The target is a thioredoxin-like fold domain-containing protein from Pseudomonadota.

Target sequence: MNRRTFVVAGLLVGSMRLPAQAASALEVIYIGGSDCQPCKAWKNKYKAQWLASAEYRQVTWIEVEPPKLKEAYQERFWPGDLKPILDQLPRKSGTPRFLVVLDGKVVANELGVSHWTRIVEVLRKQLA

Starting nanobody, numbered sequentially: QVQLQESGGGLVQAGGSLRLSCAASGSTFSIELIGWYRQAPGKEREFVAGIDSSGKLVYADSVKGRFTISRDNDTVYLQMNSLKPEDTAVYYCAAIVSGISYYSRYYDYWGQGTQVTVSS

The predicted pose of the binder on its target:
Amino acid sequence: MNRRTFVVAGLLVGSMRLPAQAASALEVIYIGGSDCQPCKAWKNKYKAQWLASAEYRQVTWIEVEPPKLKEAYQERFWPGDLKPILDQLPRKSGTPRFLVVLDGKVVANELGVSHWTRIVEVLRKQLA
Amino acid sequence: QVQLQESGGGLVQAGGSLRLSCAASGSTFSIELIGWYRQAPGKEREFVAGIDSSGKLVYADSVKGRFTISRDNDTVYLQMNSLKPEDTAVYYCAAIVSGISYYSRYYDYWGQGTQVTVSS
């Protein structure tokens, strides 16, 4: 069974161009808070299955989870390389929030436990 | 910075049992899920069973009712009962590890694998 590989042209910048191509940067970002009850509900219901899934194996999983959910969108909790993703969000509130990011662009943005399955659907399309 | 060492593989007749062990060492406090994958010749590596940091268990459908995963501190066990020839594979221990801060990028660590062969 051949494994599908995303090809990302141009990520190899500078003085070297290799014939082998790196996979596309596909990231899933979870935004939550340690005091967020719906976040705990998502973790109880979905997180173990998610970590065990084939889709998890194909992406970079990132959590932004400060101590309080109302702090989740404050820049001090976002590393510099993720600040452009934070800047793309039309609303900077609500947890748990799930983002699918392809090559630095937010291609899915779902709020709430009940919308988690939409993230899996988006990933299956990106990986198909 | 997690090291994983598997043991317990071998040859067994169909219907038999084996118990695999995986000793984790290093920065094990960051393990979010630890468990077992397997890869048969010519096939892709597939998930078998795992246990997360809260003790929640996950099993592949093909092994439910026959395999039991358990954890004692930093050692994870896979009790494999009612083994079938189609369970023949290299079994890998794997750990999914988070970072230490409010921002966490997850990483995977793998053991070297242990062969399980189930004869007819």

All structures and binding effects here are computed predictions, and none has been measured.

## Four conservative changes

Binder Val58 touches target Ala48, Ile96 meets Leu51 and Tyr56, Tyr103 meets Ile62, Pro79 and Leu82, and Tyr106 hydrogen-bonds to Lys47 and Glu63. What do V58I, I96V, Y103F and Y106L do together?

The predicted effect is negative, so the starting design remains the reference, the best so far. Leu106 keeps a backbone bond to target Trp61 but loses both side-chain hydrogen bonds and some packing, a plausible cost.

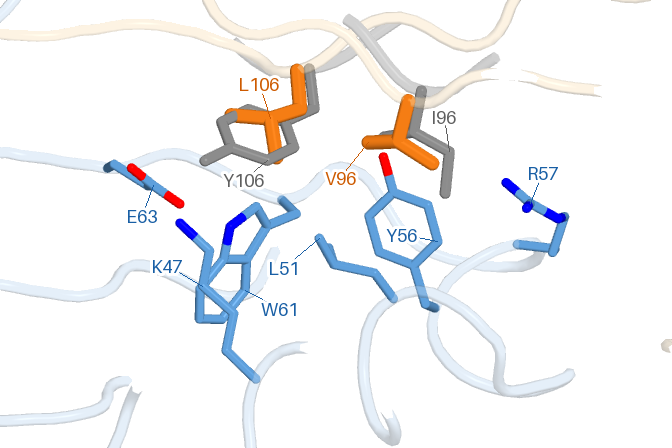
Y106L and I96V near target Lys47, Leu51 and Glu63, with old side chains gray, new ones orange and target residues blue. Here and below, any dashes link polar atoms that lie close in one sampled model; only those that persist from model to model count as bonds in the text.

## Leucine at 56

In CDR2, Lys56 hydrogen-bonds to the backbone of target Asn44. Does K56L matter?

It is predicted to be neutral and is not kept. Leu56 only grazes Asn44, suggesting that the bond contributes little.

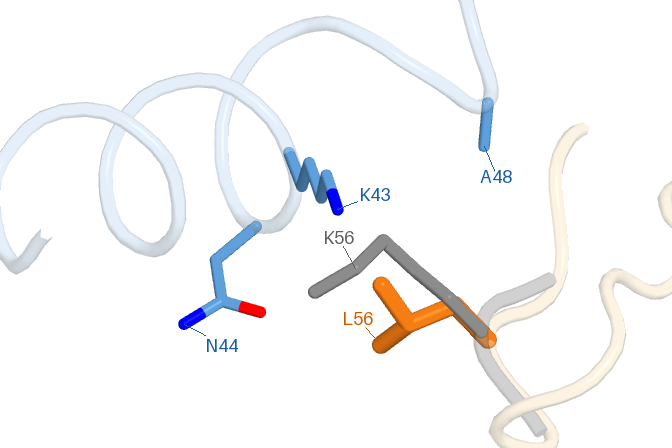
K56L beside target Lys43, Asn44 and Ala48.

## A ring in CDR1

Binder Leu33 rests on Leu51 in a target helix. How does the larger side chain of L33F fare?

It is predicted to stabilize the complex and enters the reference. Phe33 reaches target Ala48 and Ala52 as well as Leu51, and binder Val58 also gains Ala52. The small alanines probably leave room for a ring to cover more nonpolar surface.

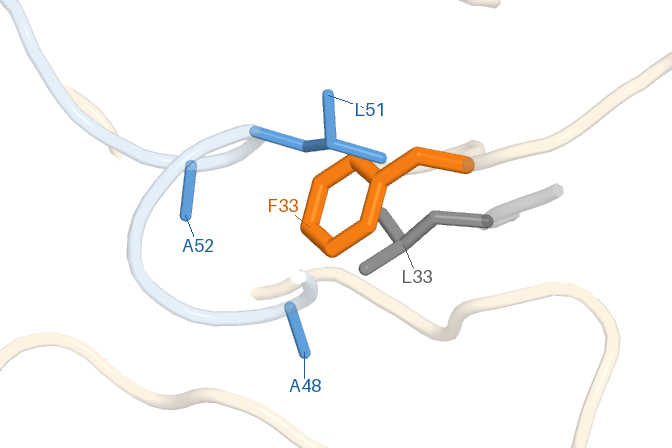
L33F against target Ala48, Leu51 and Ala52.

## Three tyrosines and an aspartate

Binder Tyr103 now touches target Pro79, Tyr106 bonds to Lys47 and Glu63, and Asp108 bonds to Tyr56 and pairs with Arg57. Binder Tyr107 has no steady partner. What follows from Y103D, Y106F, Y107F and D108L?

This candidate is predicted to be deleterious and is dropped. The side-chain bonds at 106 and 108 vanish, as does binder Tyr37's bond to target Arg57. Asp103 puts a charge against target Trp78 and Pro79, which may be costly.

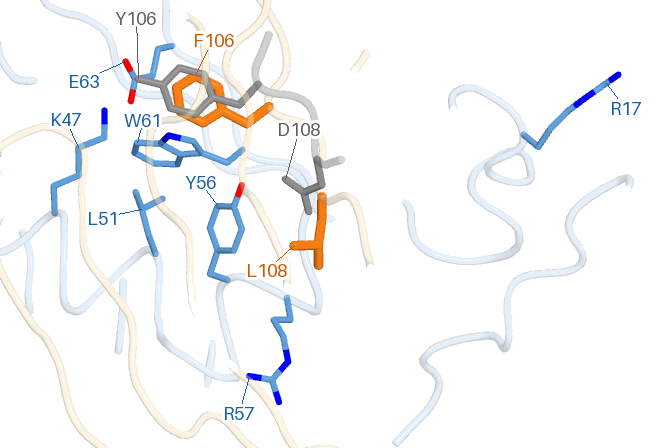
Y106F and D108L near target Lys47, Tyr56, Arg57 and Glu63.

## Isoleucine at 56

Binder Lys56 bonds to target Asn44 and now also touches Ala48. What about K56I?

The change is predicted to be neutral, and the reference stands. Ile56 lies against both residues, perhaps trading the hydrogen bond for comparable packing.

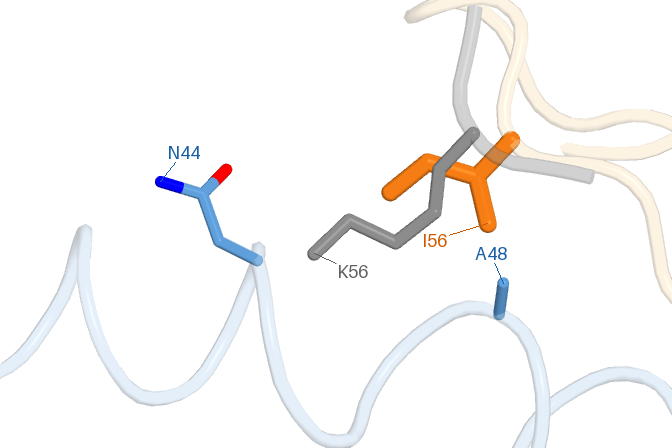
K56I beside target Asn44 and Ala48.

## Along CDR3

Binder Tyr102 lies on target Pro66, Pro67 and Phe77, Arg105 forms salt bridges with Glu27 and Asp81, Tyr106 bonds to Lys47 and Glu63, and Asp108 pairs with Arg57. How does the complex respond to Y102L, R105N, Y106L and D108W?

The predicted effect is strongly negative, and nothing is kept. The binder can no longer be placed reliably, possibly because two rings and several charge pairs go at once.

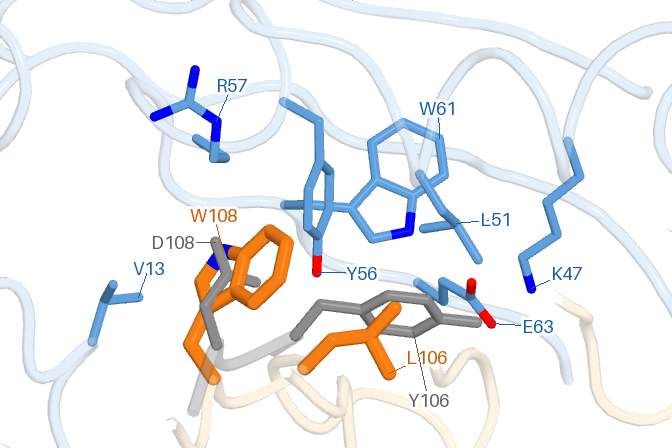
Y106L and D108W with target Lys47, Arg57, Trp61 and Glu63.

## Two threonines and two hydrophobes

Binder Lys56 bonds to target Asn44, Tyr103 touches Pro79, Tyr106 bonds to Lys47 and Glu63, and Asp108 engages Tyr56 and Arg57. Where do K56I, Y103T, Y106F and D108T lead?

Together they are predicted to be beneficial, and all four join the reference. Thr103 gains a hydrogen bond to the backbone of target Phe77, while Phe106 still lies against target Lys47, Trp61 and Glu63. The side-chain bonds at 56, 106 and 108 are gone, so they appear dispensable here. Thr103 may supply the gain, but it is never tested alone.

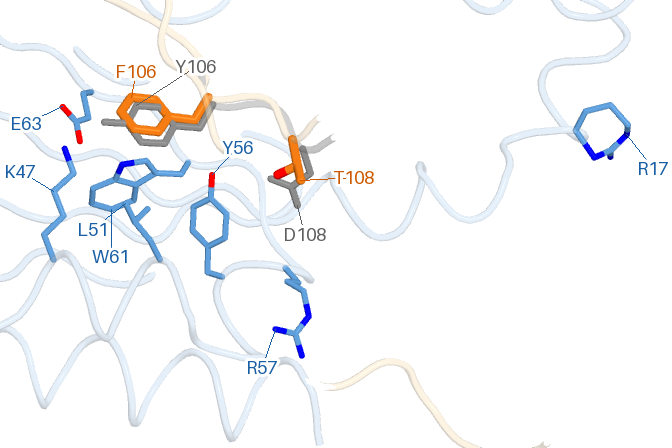
Y106F and D108T near target Lys47, Tyr56, Arg57 and Trp61.

## New charges

Binder Asp52 touches target Ala48, while Tyr102, Ser104 and Phe106 pair backbone to backbone with target Glu65, Glu63 and Trp61. What comes of D52E, Y102R, S104Q and F106E?

They are predicted to destabilize the complex greatly and are discarded. No dependable binding geometry emerges. One possible cause is that Glu106 replaces a ring with a negative charge near target Glu63.

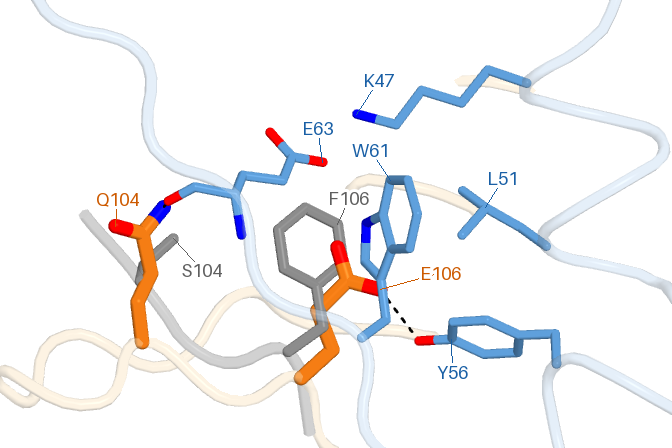
F106E and S104Q with target Lys47, Trp61 and Glu63.

## Leucine at 104

Binder Ser104 bonds to target Glu63 through the backbone. Does swapping its side chain, with S104L, make a difference?

The change is predicted to be strongly deleterious, so serine stays. The backbone bond survives, and the contacts do not explain the result. Leucine might disturb the loop's preferred shape.

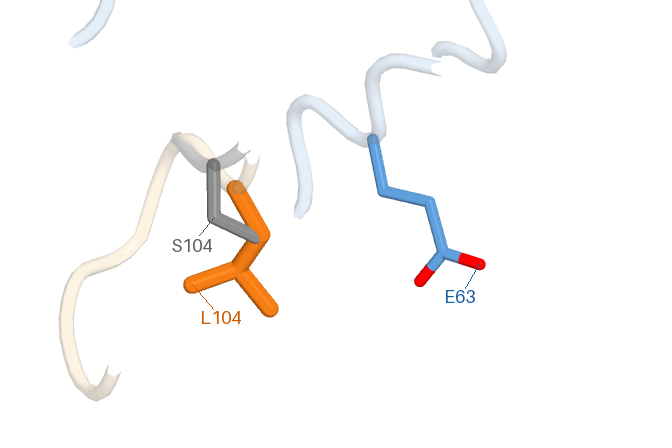
S104L beside target Glu63.

## Proline and glycines

Binder Phe33 and Ile96 both touch target Leu51, Ser104 bonds to Glu63, and Arg105 pairs with Glu27 while lying on Thr60 and Ile62. What happens with F33P, I96V, S104G and R105G?

The predicted effect is sharply negative, leaving the reference unchanged. Where this candidate sits is uncertain. Adjacent glycines may loosen CDR3, and proline may distort CDR1.

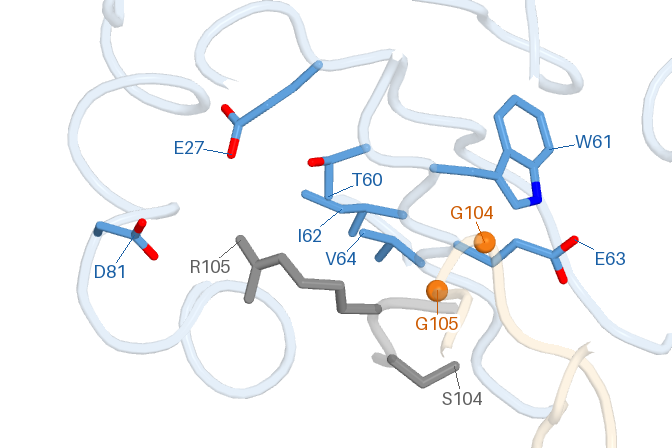
R105G and S104G, laid onto the reference pose, near target Glu27, Ile62 and Glu63.

## Moving the rings

Binder Phe33 covers target Ala48, Leu51 and Ala52, Thr103 bonds to Phe77, and Phe106 touches Lys47, Trp61 and Glu63. Binder Thr28 makes no lasting contact. How do T28G, F33L, T103Y and F106L compare?

This set is predicted to be highly deleterious and is not adopted. Leu33 loses target Ala48, Tyr103 the Phe77 bond, and Leu106 the Lys47 contact. These losses probably add up.

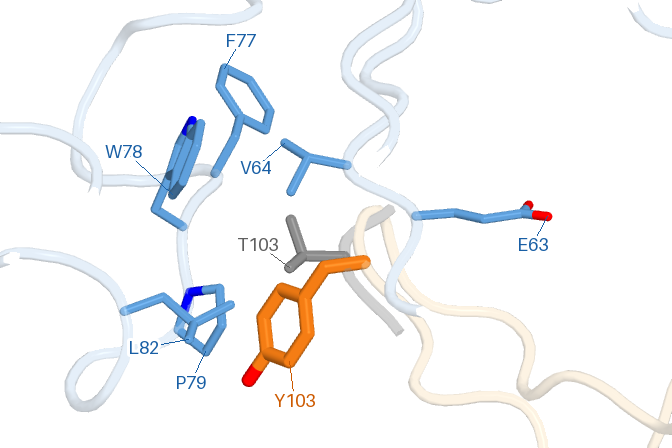
T103Y among target Val64, Phe77, Trp78 and Pro79.

## Two reversions, two outlying sites

Binder Ser30 and Leu57 lack steady partners, whereas Phe33 covers the target helix and Thr103 bonds to target Phe77. What should we expect of S30R, F33L, L57T and T103Y?

They are predicted to destabilize the complex, and the reference holds. Tyr103 reaches target Ile62, Pro79 and Leu82, but this apparently cannot offset losing the Phe77 bond and position 33's contact with Ala48.

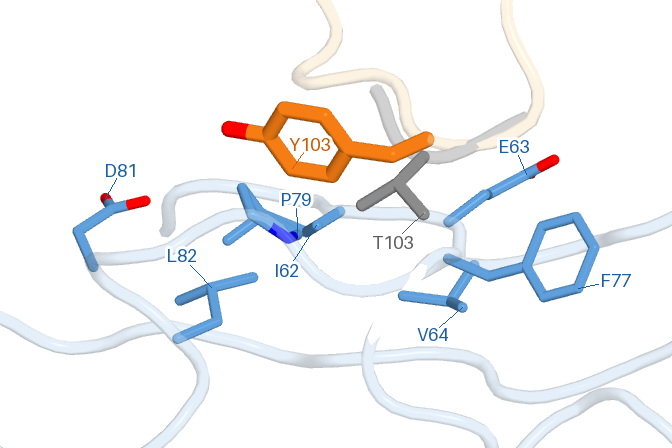
T103Y near target Ile62, Phe77, Pro79 and Leu82.

## Isoleucine at 52, in company

Binder Phe33 and Asp52 share target Ala48, and Thr103 bonds to Phe77. Binder Ser101 has no regular contact. Do F33L, D52I, S101G and T103Y help or hurt?

Their predicted effect is negative, and none is retained. Ile52 still touches target Ala48, but the Phe77 bond goes and binder residues 33, 56 and 58 lose helix contacts, suggesting a looser fit.

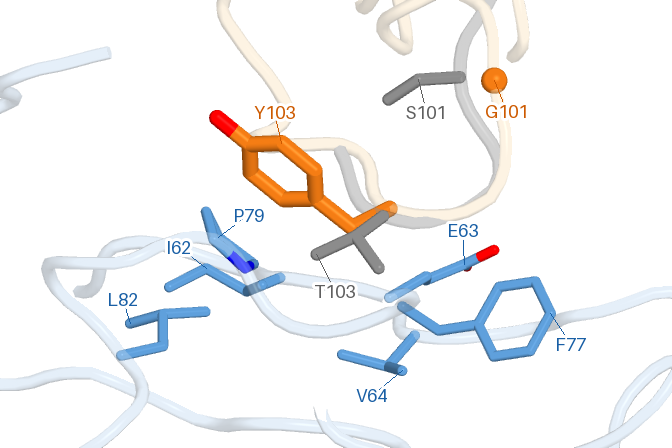
T103Y and S101G with target Ile62, Phe77 and Pro79.

## Valine at 103, in company

Binder Thr103 bonds to target Phe77, and Phe33 and Asp52 touch the helix. Binder Tyr107 still lacks a partner. What is the effect of F33L, D52L, T103V and Y107K?

The candidate is predicted to be deleterious and is set aside. Val103 touches target Val64 and Pro79 but has no hydroxyl for the Phe77 bond. Helix contacts also thin out, so either loss could be responsible.

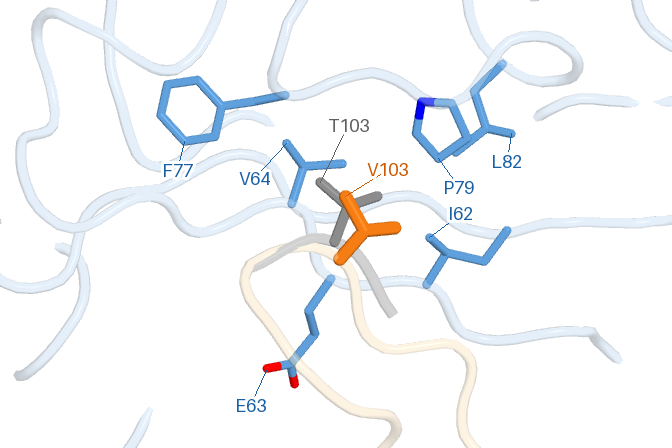
T103V near target Val64, Phe77 and Pro79.

## An isomer at 56

Binder Ile56 rests on target Asn44 and Ala48. Does moving its branch, with I56L, matter?

This is predicted to be neutral, and isoleucine stays. Leu56 merely brushes both residues, so close packing here seems unimportant.

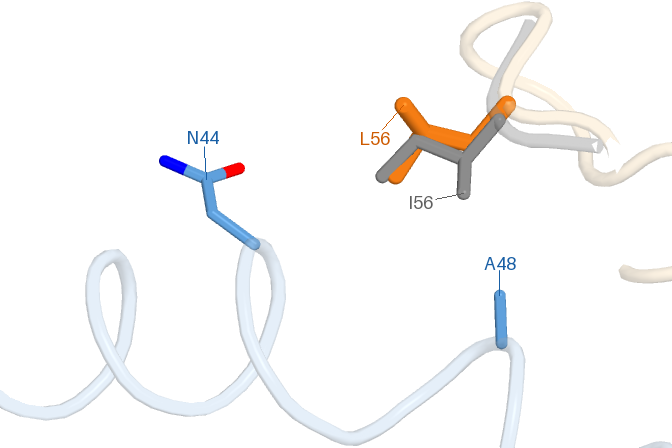
I56L beside target Asn44 and Ala48.

## Across CDR2 and CDR3

Binder Asp52 touches target Ala48, Val58 spans Ala48 and Ala52, Thr103 bonds to Phe77, and Phe106 reaches Lys47. How do D52L, V58T, T103A and F106L turn out?

They are predicted to destabilize the complex and are not carried forward. Thr58 loses target Ala52, Ala103 the Phe77 bond, and Leu106 the Lys47 contact. Any of these might contribute.

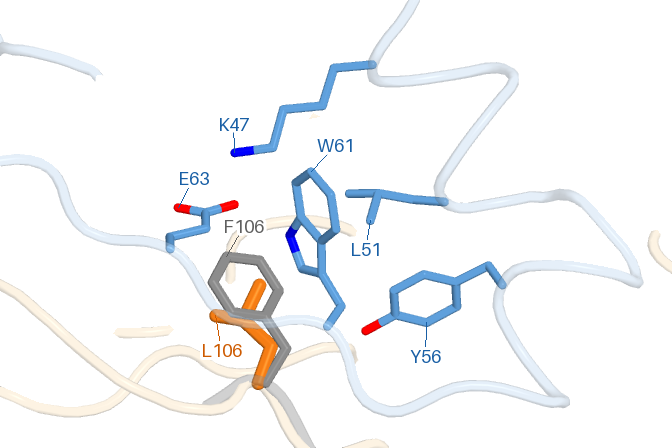
F106L among target Lys47, Trp61 and Glu63.

## Facing the helix

Binder Glu32 forms a salt bridge with target Lys47, Ile56 and Val58 touch Ala48, and Ile96 meets Leu51 and Tyr56. What do E32N, I56T, V58Y and I96L bring?

The predicted effect is strongly negative, so the reference remains. With no trustworthy placement of the binder, a lost charge pair and crowding by its Tyr58 are only guesses at the cause.

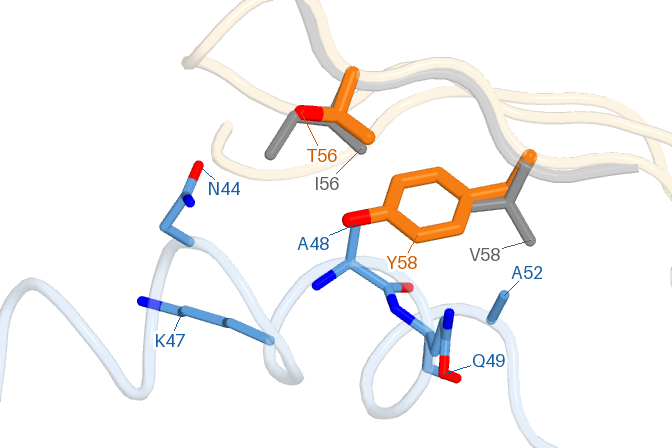
V58Y and I56T, laid onto the reference pose, near target Asn44, Ala48 and Ala52.

## What the predictions favor

The best design carries L33F, K56I, Y103T, Y106F and D108T. Its interface is modelled with confidence, and the predicted effect relative to the start is strongly positive.

Final sequence: QVQLQESGGGLVQAGGSLRLSCAASGSTFSIEFIGWYRQAPGKEREFVAGIDSSGILVYADSVKGRFTISRDNDTVYLQMNSLKPEDTAVYYCAAIVSGISYTSRFYTYWGQGTQVTVSS

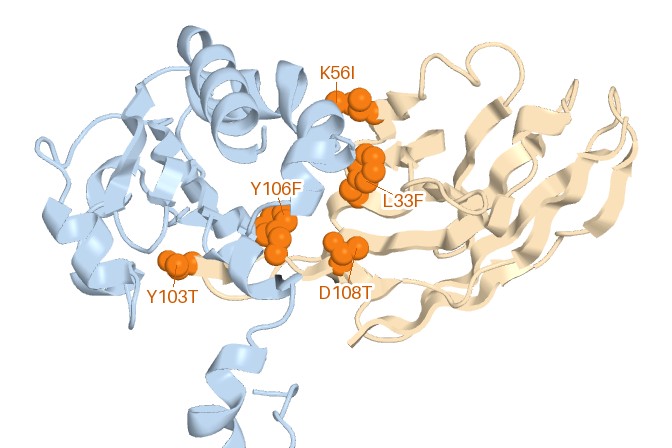
The final complex, with the target pale blue, the binder pale orange and side chains that differ from the start as orange spheres.

The predictions favor a CDR3 whose backbone at 102, 104 and 106 pairs with target Glu65, Glu63 and Trp61. The preferred loop has rings at 102 and 106, serine at 104, threonine at 103 to bond with target Phe77, and arginine at 105 to meet target Glu27. Against the target helix, they favor phenylalanine at binder position 33, alongside nonpolar Val58 and Ile96 and acidic Glu32. Only the preferences at 33 and 104 rest on single changes.

Binder position 56 accepts lysine, leucine or isoleucine, and the side-chain bonds at 106 and 108 can be given up. The predictions argue against leucine at 104 and, less directly, against removing the ring at 106 or replacing the CDR3 contact residues with new charges or glycines.